Researcher: A tryptophan on one of the target's helices marks this site, beside a greasy patch and an exposed strand edge. The target is a LysR family regulatory protein from Salinisphaera shabanensis, and the binder is an 84-residue minibinder.

Target: MARERGVDIAIRYSPALPEADDGDVLVHEWVGAFASPAYLAGGVPIERADRLATRWPASRLAPIDWSTWQARADVGPLDDAKLRTFAHQQEVVQAALAGKGVALVSELLVADMVARGWLVAWRPDIRVPGHAYRLITGALNRRTRGVQRFTAWLQEALADD

Starting binder: MSEFEDPNVVVLIRVRPYRKGSPVPLGRLIIRRNEEGNLIVRGTFVDEDGEKYLVEVEIKPSAEALAKKLLKVLRKMAEEAAAQ

Structure prediction before any mutation:
Amino acid sequence: MARERGVDIAIRYSPALPEADDGDVLVHEWVGAFASPAYLAGGVPIERADRLATRWPASRLAPIDWSTWQARADVGPLDDAKLRTFAHQQEVVQAALAGKGVALVSELLVADMVARGWLVAWRPDIRVPGHAYRLITGALNRRTRGVQRFTAWLQEALADD
Amino acid sequence: MSEFEDPNVVVLIRVRPYRKGSPVPLGRLIIRRNEEGNLIVRGTFVDEDGEKYLVEVEIKPSAEALAKKLLKVLRKMAEEAAAQ
Repeated sequence: MARERGVDIAIRYSPALPEADDGDVLVHEWVGAFASPAYLAGGVPIERADRLATRWPASRLAPIDWSTWQARADVGPLDDAKLRTFAHQQEVVQAALAGKGVALVSELLVADMVARGWLVAWRPDIRVPGHAYRLITGALNRRTRGVQRFTAWLQEALADD
Repeated sequence: MSEFEDPNVVVLIRVRPYRKGSPVPLGRLIIRRNEEGNLIVRGTFVDEDGEKYLVEVEIKPSAEALAKKLLKVLRKMAEEAAAQ
């Protein structure tokens, strides 16, 4: 109640349009497959690898799951017995770091781990479009100068320098 | 219900004029977690004309990926404010 009062800007996680270049998108999310070097060194063929994913609750957002990835990757049937799901992406990432399989997760979440070599992209040519983080400004009224200046700054800063 | 009460709204931001005596020092962020588990981040923003603002960002736990990127950006914000 009081928390929502005085809010000037919000960020909503919402569907990205296929051709979306709307001015309100702050961050487009991409989803990829990632595993530890140790898991890949085990020699398991990727098509038969243990697969890790976040469980998608019922919502208006379409799930981004391994079937979405398979459709883009032109990979043969994936064994459903090899799928493990978790409530949170953090758990999926931790399982992948522990060498328990290939994680289907947001590139945003794992970027630093990939840069450090703790996770490696599997088929980096396959990137699944995720949803988007969209900026919402408060009310129908004009925004104050500070809100306008911070909004513009934030959009530039999140566009990666 | 306001447009900010959508369950998929994961970040709330307030922008206020900077006031003398603010507990948020230039160059730093003040970060805490509230009773609901949300991350509350406060820092100083300085615009291109040198005007200072107090910015408060509240991030739901469900926004793990975005939170990481936001914190990096907000630390740069605070550093730029101190350099002014």

Modeller: Every structure and outcome here is a computer prediction, not a measurement. The binder's first strand pairs with target D8 to Y13, while its sheet and helix cover target F150 and that tryptophan, W153. Mutated positions are always the binder's, and the partners they touch are the target's.

Researcher: The first trial makes F to Q at position 4, E to L at position 5 and E to P at position 48. F4 lies against V7, A10, I136 and G138, E5 has no stable partner, and E48 pairs with R149. Is predicted binding up, down or flat?

Modeller: Flat, so the start remains the running best. Q4 and L5 hold nothing, and P48 only grazes R149. These loop contacts seem dispensable.

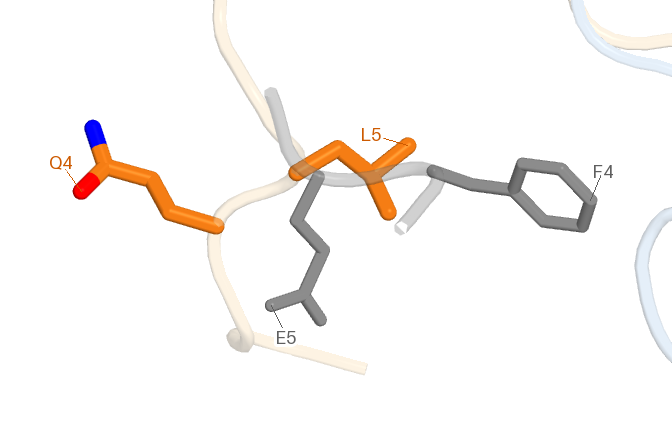
F to Q at position 4 and E to L at position 5, with old side chains gray, new ones orange and target residues, wherever drawn, blue. These views use one predicted model apiece and draw its polar contacts as dashes; the discussion ignores those that don't recur across predictions.

Researcher: Next come A to G at position 63, L to F at position 66 and K to R at position 72. A63 is free, while on the helix L66 touches I11 and Y133 and K72 pairs with D112. Is predicted affinity lost?

Modeller: No, it rises, and this becomes the running best. F66 additionally reaches V27 and L158, R72 switches to D161, and G63 stays free. The ring probably fills a hydrophobic hollow better, though its share isn't isolated.

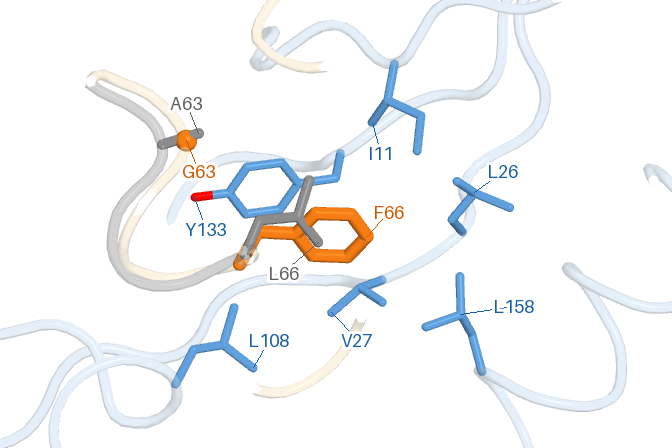
L to F at position 66 and A to G at position 63, with target I11, V27, Y133 and L158.

Researcher: Take E to M at position 5, L to I at position 12 and D to E at position 49. E5 sits by the like-charged E4, L12 touches V7, and D49 pairs with R145 and R149. Does this improve or spoil modelled binding?

Modeller: Neither. M5 rests on E4, I12 keeps V7, and E49 keeps both salt bridges, so the chemistry changes little.

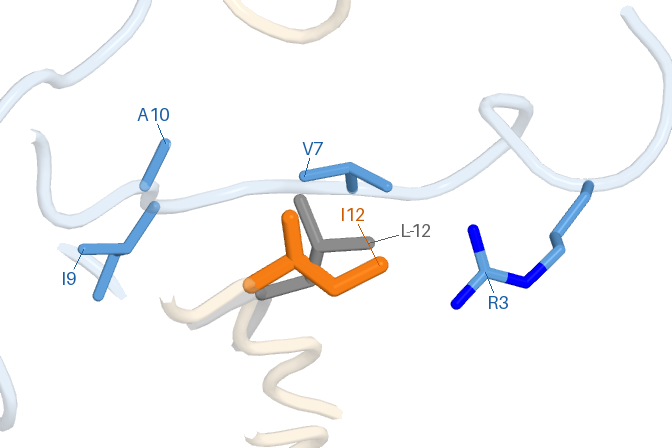
L to I at position 12, with target V7, I9 and A10.

Researcher: Consider V to T at position 10, E to A at position 58 and E to Y at position 80. V10 pairs with I11's backbone and touches I11 and Y133, E58 grazes R3, and E80 hydrogen-bonds to W153. Is stronger binding predicted?

Modeller: No, it matches the running best. A58 and Y80 lack partners. T10 keeps the strand pairing and adds a hydrogen bond to I11's backbone, perhaps offsetting its lost packing.

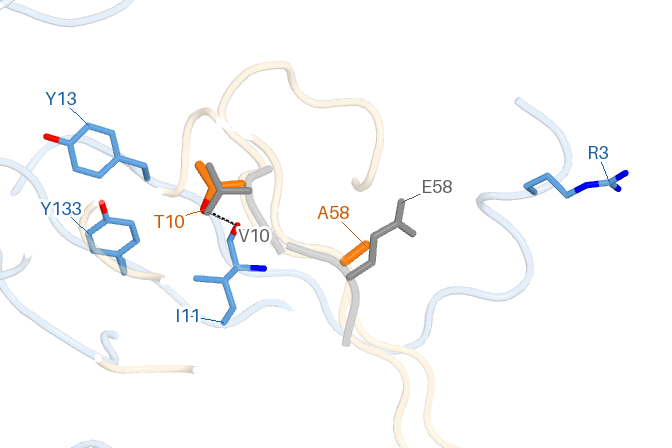
V to T at position 10 and E to A at position 58, with target R3, I11 and Y133.

Researcher: Now R to I at position 14, V to Y at position 15 and A to M at position 65. R14 contacts R3, G6 and V7, V15 bonds to D8 and nestles against G146, V147 and F150, and A65 touches L109. Has predicted binding improved?

Modeller: No, it has declined sharply, and the binder docks differently. I14 and Y15 hold nothing, while M65 brushes L108 and A111. Changing neighbouring strand residues may disrupt the pairing.

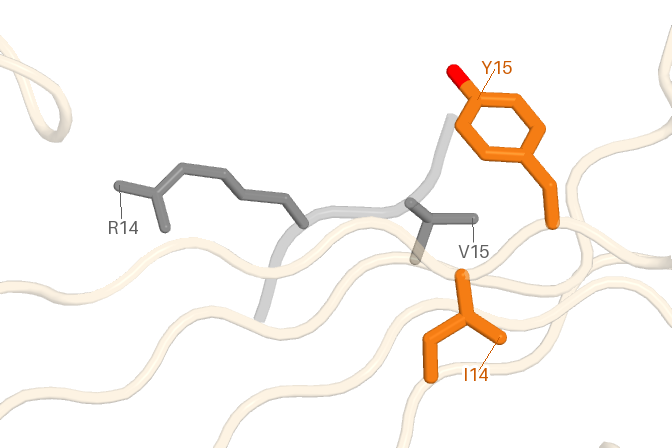
R to I at position 14 and V to Y at position 15, with the binders superimposed.

Researcher: What about F to H at position 4, V to M at position 9 and I to T at position 13? F4 covers V7 and its neighbours, V9 touches A10 and R12, and I13 pairs with the D8 and I9 backbone while contacting I9 and F150. Up, down or flat?

Modeller: Far down in the prediction, with another pose and all three residues disengaged. F4 was replaceable earlier, so suspicion falls on M9 or on polar T13 in a greasy spot.

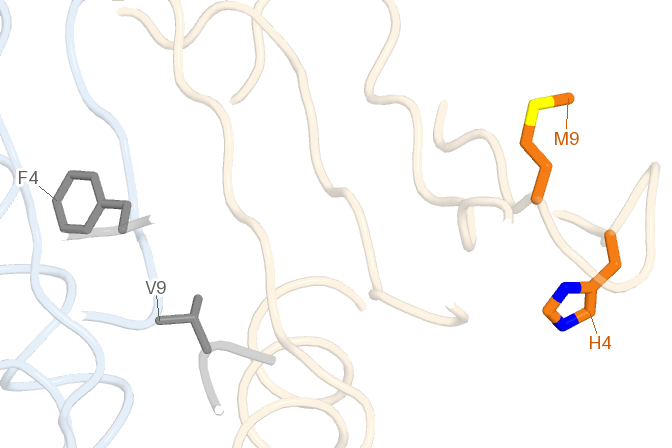
F to H at position 4 and V to M at position 9, with the binders superimposed.

Researcher: Then V to Q at position 11, V to W at position 15 and D to E at position 49. V11 pairs with and lies against I11, V15 sits by G146, and D49 binds R145 and R149. Is predicted affinity lost?

Modeller: Yes, heavily, and no reliable pose emerges. E49 was tolerated before, which points to polar Q11 or bulky W15.

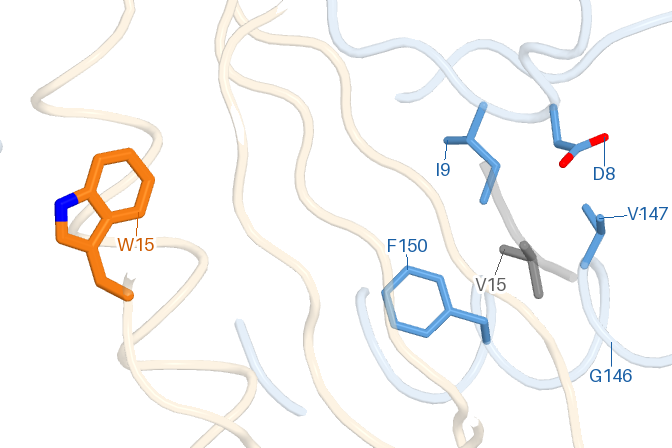
V to W at position 15, laid onto the earlier pose beside target D8, G146, V147 and F150.

Researcher: Take V to I at position 11, V to W at position 15 and E to S at position 64. The valines again contact I11 and the G146 patch, and E64 hydrogen-bonds to Q90. Does this improve or spoil modelled binding?

Modeller: It spoils it badly. The binder relocates, positions 11 and 15 lose their partners, and S64 meets L109. Tryptophan is the recurring suspect, but position 11 changes both times too.

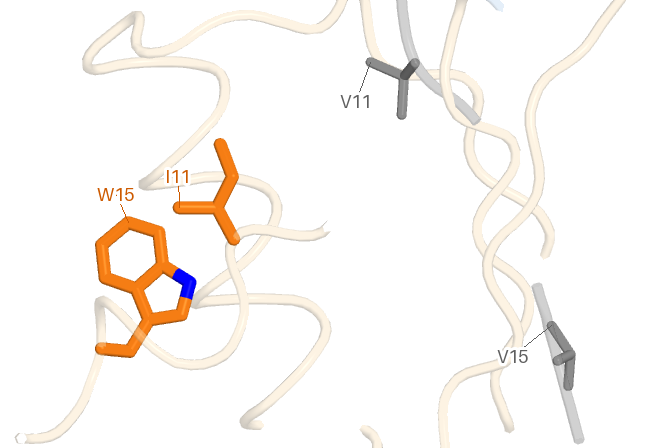
V to W at position 15 and V to I at position 11, with the binders superimposed.

Researcher: Next are I to M at position 13, E to F at position 36 and M to F at position 77. I13 touches I9 and F150, E36 pairs with R3, and M77 covers F150 and W153. Is stronger binding predicted?

Modeller: No, it is level. M13 keeps the strand pairing and adds I11 and L154, F77 keeps both aromatics, and F36 skims R3. The patch apparently accepts different hydrophobic shapes.

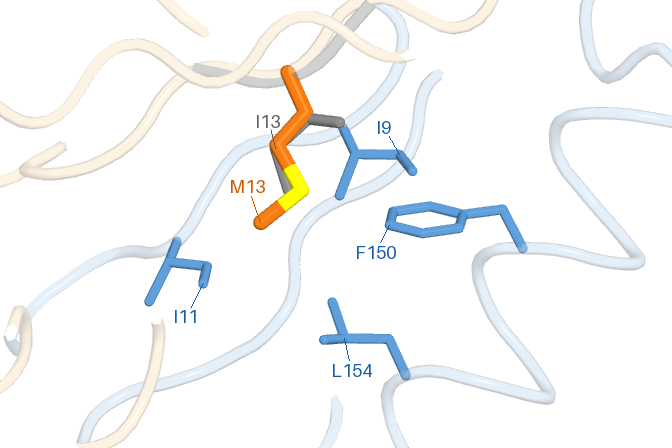
I to M at position 13, with target I9, I11, F150 and L154.

Researcher: Consider V to Y at position 15, E to A at position 36 and D to S at position 47. V15 sits against G146, V147 and F150, E36 pairs with R3, and D47 with R149. Has predicted binding improved?

Modeller: No, it is on a par, although those salt bridges go. Y15 keeps the D8 bond and F150 contact and hydrogen-bonds to G146's backbone. A ring can therefore fit here, and the earlier tyrosine variant probably owes its drop at least partly to I14 or M65.

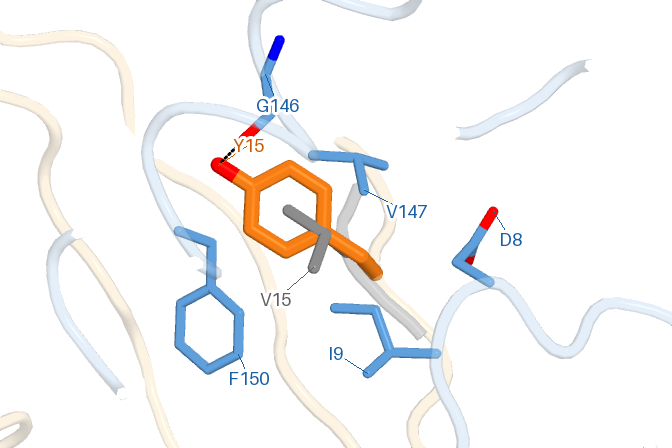
V to Y at position 15, with target D8, G146 and F150.

Researcher: Now V to F at position 10, V to H at position 15 and F to I at position 45. V10 touches I11 and Y133, V15 the G146 patch, and F45 spans R149, F150 and W153. Up, down or flat?

Modeller: Predicted binding is far down, and the pose slips. F10 turns to Y13, H15 touches D8 and V147, and I45 retains only F150. Binder R16 also releases G6 and D8. Thinner coverage of the target's helix may be responsible.

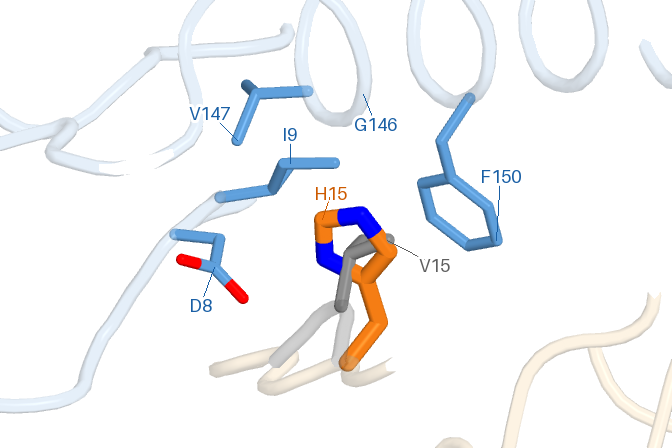
V to H at position 15, with target D8, V147 and F150.

Researcher: What about L to I at position 12, E to Y at position 64 and F to H at position 66? L12 touches V7, E64 bonds to Q90, and F66 sits among I11, V27, Y133 and L158. Is predicted affinity lost?

Modeller: Yes, it falls. I12 keeps V7, Y64 touches Q90 without the hydrogen bond, and H66 keeps only Y133. Polar histidine likely suits this hollow poorly, though Y64 may contribute.

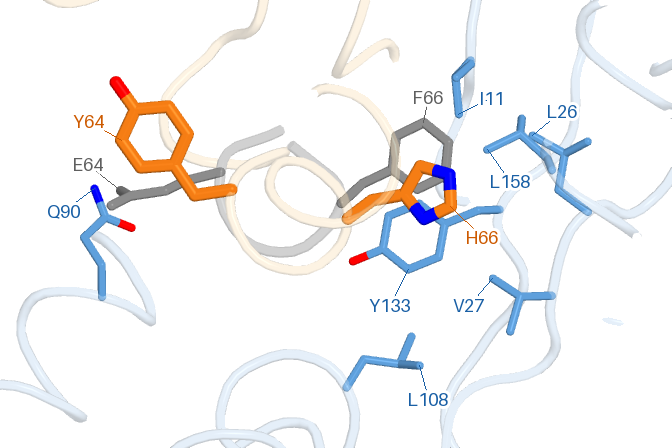
F to H at position 66 and E to Y at position 64, with target I11, V27, Q90, Y133 and L158.

Researcher: Take M to N at position 1, E to P at position 3 and E to K at position 36. M1 is free, E3 skims I136 through A139, and E36 pairs with R3. Does this improve or spoil modelled binding?

Modeller: Neither. None of the new residues has a lasting partner, suggesting these loop positions matter little.

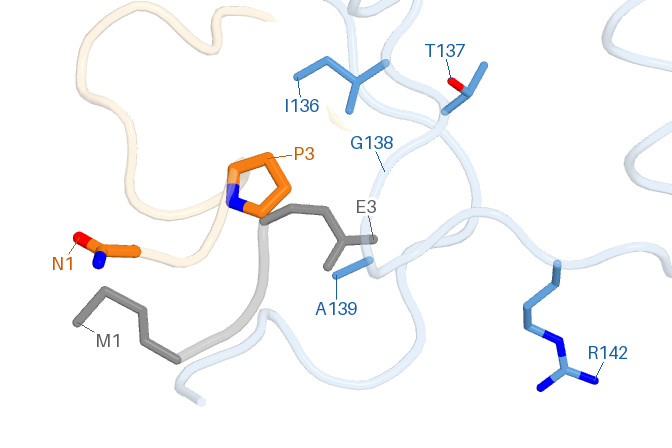
E to P at position 3 and M to N at position 1, with target I136 through A139.

Researcher: Then K to P at position 20, E to K at position 36 and K to P at position 68. K20 is free, E36 pairs with R3, and K68, on the helix, bonds to L109's backbone. Is stronger binding predicted?

Modeller: Yes, and this becomes the running best. P68 rests on L109, P20 is free, and K36 sits near the like-charged R3. K36 brought no gain before, so the prolines are likelier causes, perhaps through nonpolar contact or stiffening. The contacts don't settle it.

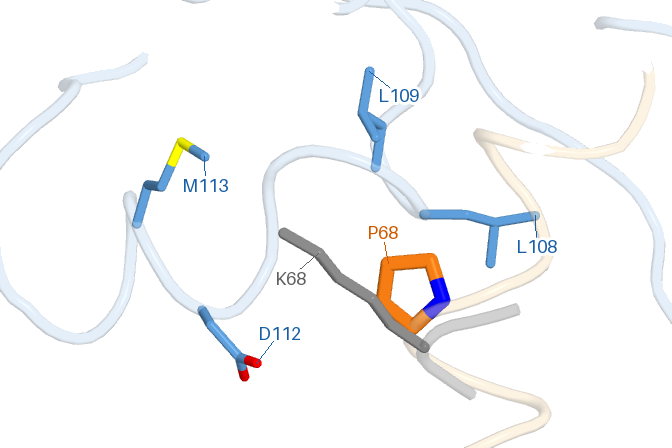
K to P at position 68, with target L108, L109 and D112.

Researcher: Consider M to G at position 1, P to K at position 25 and E to P at position 48. Only E48 has a partner, R149. Has predicted binding improved?

Modeller: No, it is on a par. G1 and K25 are free, and P48 touches R149 without a salt bridge. Binder D47 and D49 probably supply enough charge.

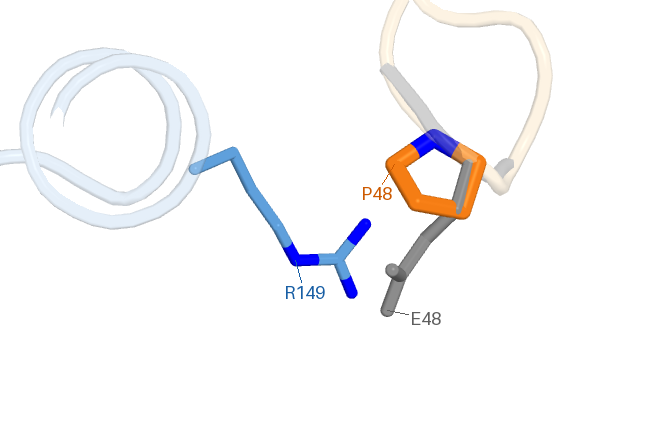
E to P at position 48, with target R149.

Researcher: Now E to D at position 3, F to M at position 4 and L to K at position 12. E3 bonds to A139's backbone, F4 covers V7, D8, A10, T137 and G138, and L12 touches V7. Up, down or flat?

Modeller: Flat in the prediction. D3 meets R3, M4 grazes M1, and K12 keeps V7 while pairing with E4. The binder's tail again looks adaptable.

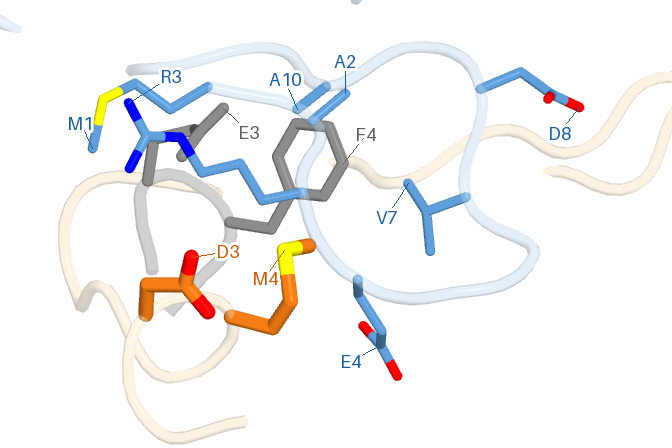
F to M at position 4 and E to D at position 3, with target M1, R3, V7 and A10.

Researcher: Which design is best overall, and what does this target want?

Modeller: The best predicted binder carries G63, F66 and R72 from the second trial, plus P20, K36 and P68 from the fourteenth.

Final binder: MSEFEDPNVVVLIRVRPYRPGSPVPLGRLIIRRNEKGNLIVRGTFVDEDGEKYLVEVEIKPSGEAFAPKLLRVLRKMAEEAAAQ

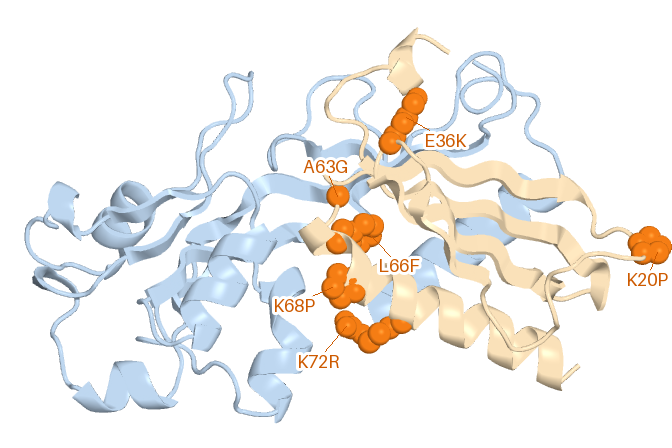
The final complex, with the target pale blue, the binder pale orange and side chains changed from the start as orange spheres.

Modeller: The predictions favor a binder strand paired with target D8 to Y13, with valine at 11, isoleucine or methionine at 13, valine or tyrosine at 15, and R14 and R16 retained. They favor F45 and a large hydrophobic residue at 77 over target F150 and W153, phenylalanine at 66 in the hollow by target V27 and L158, and proline at 68 against target L109. Binder acids face target R145 and R149, and binder R72 faces target D112 and D161, though individual salt bridges often seem expendable.

They disfavor combinations with polar residues at binder positions 11, 13 or 66, tryptophan or histidine at 15, or a smaller residue at 45. Because mutations come in groups, each of these preferences remains an inference.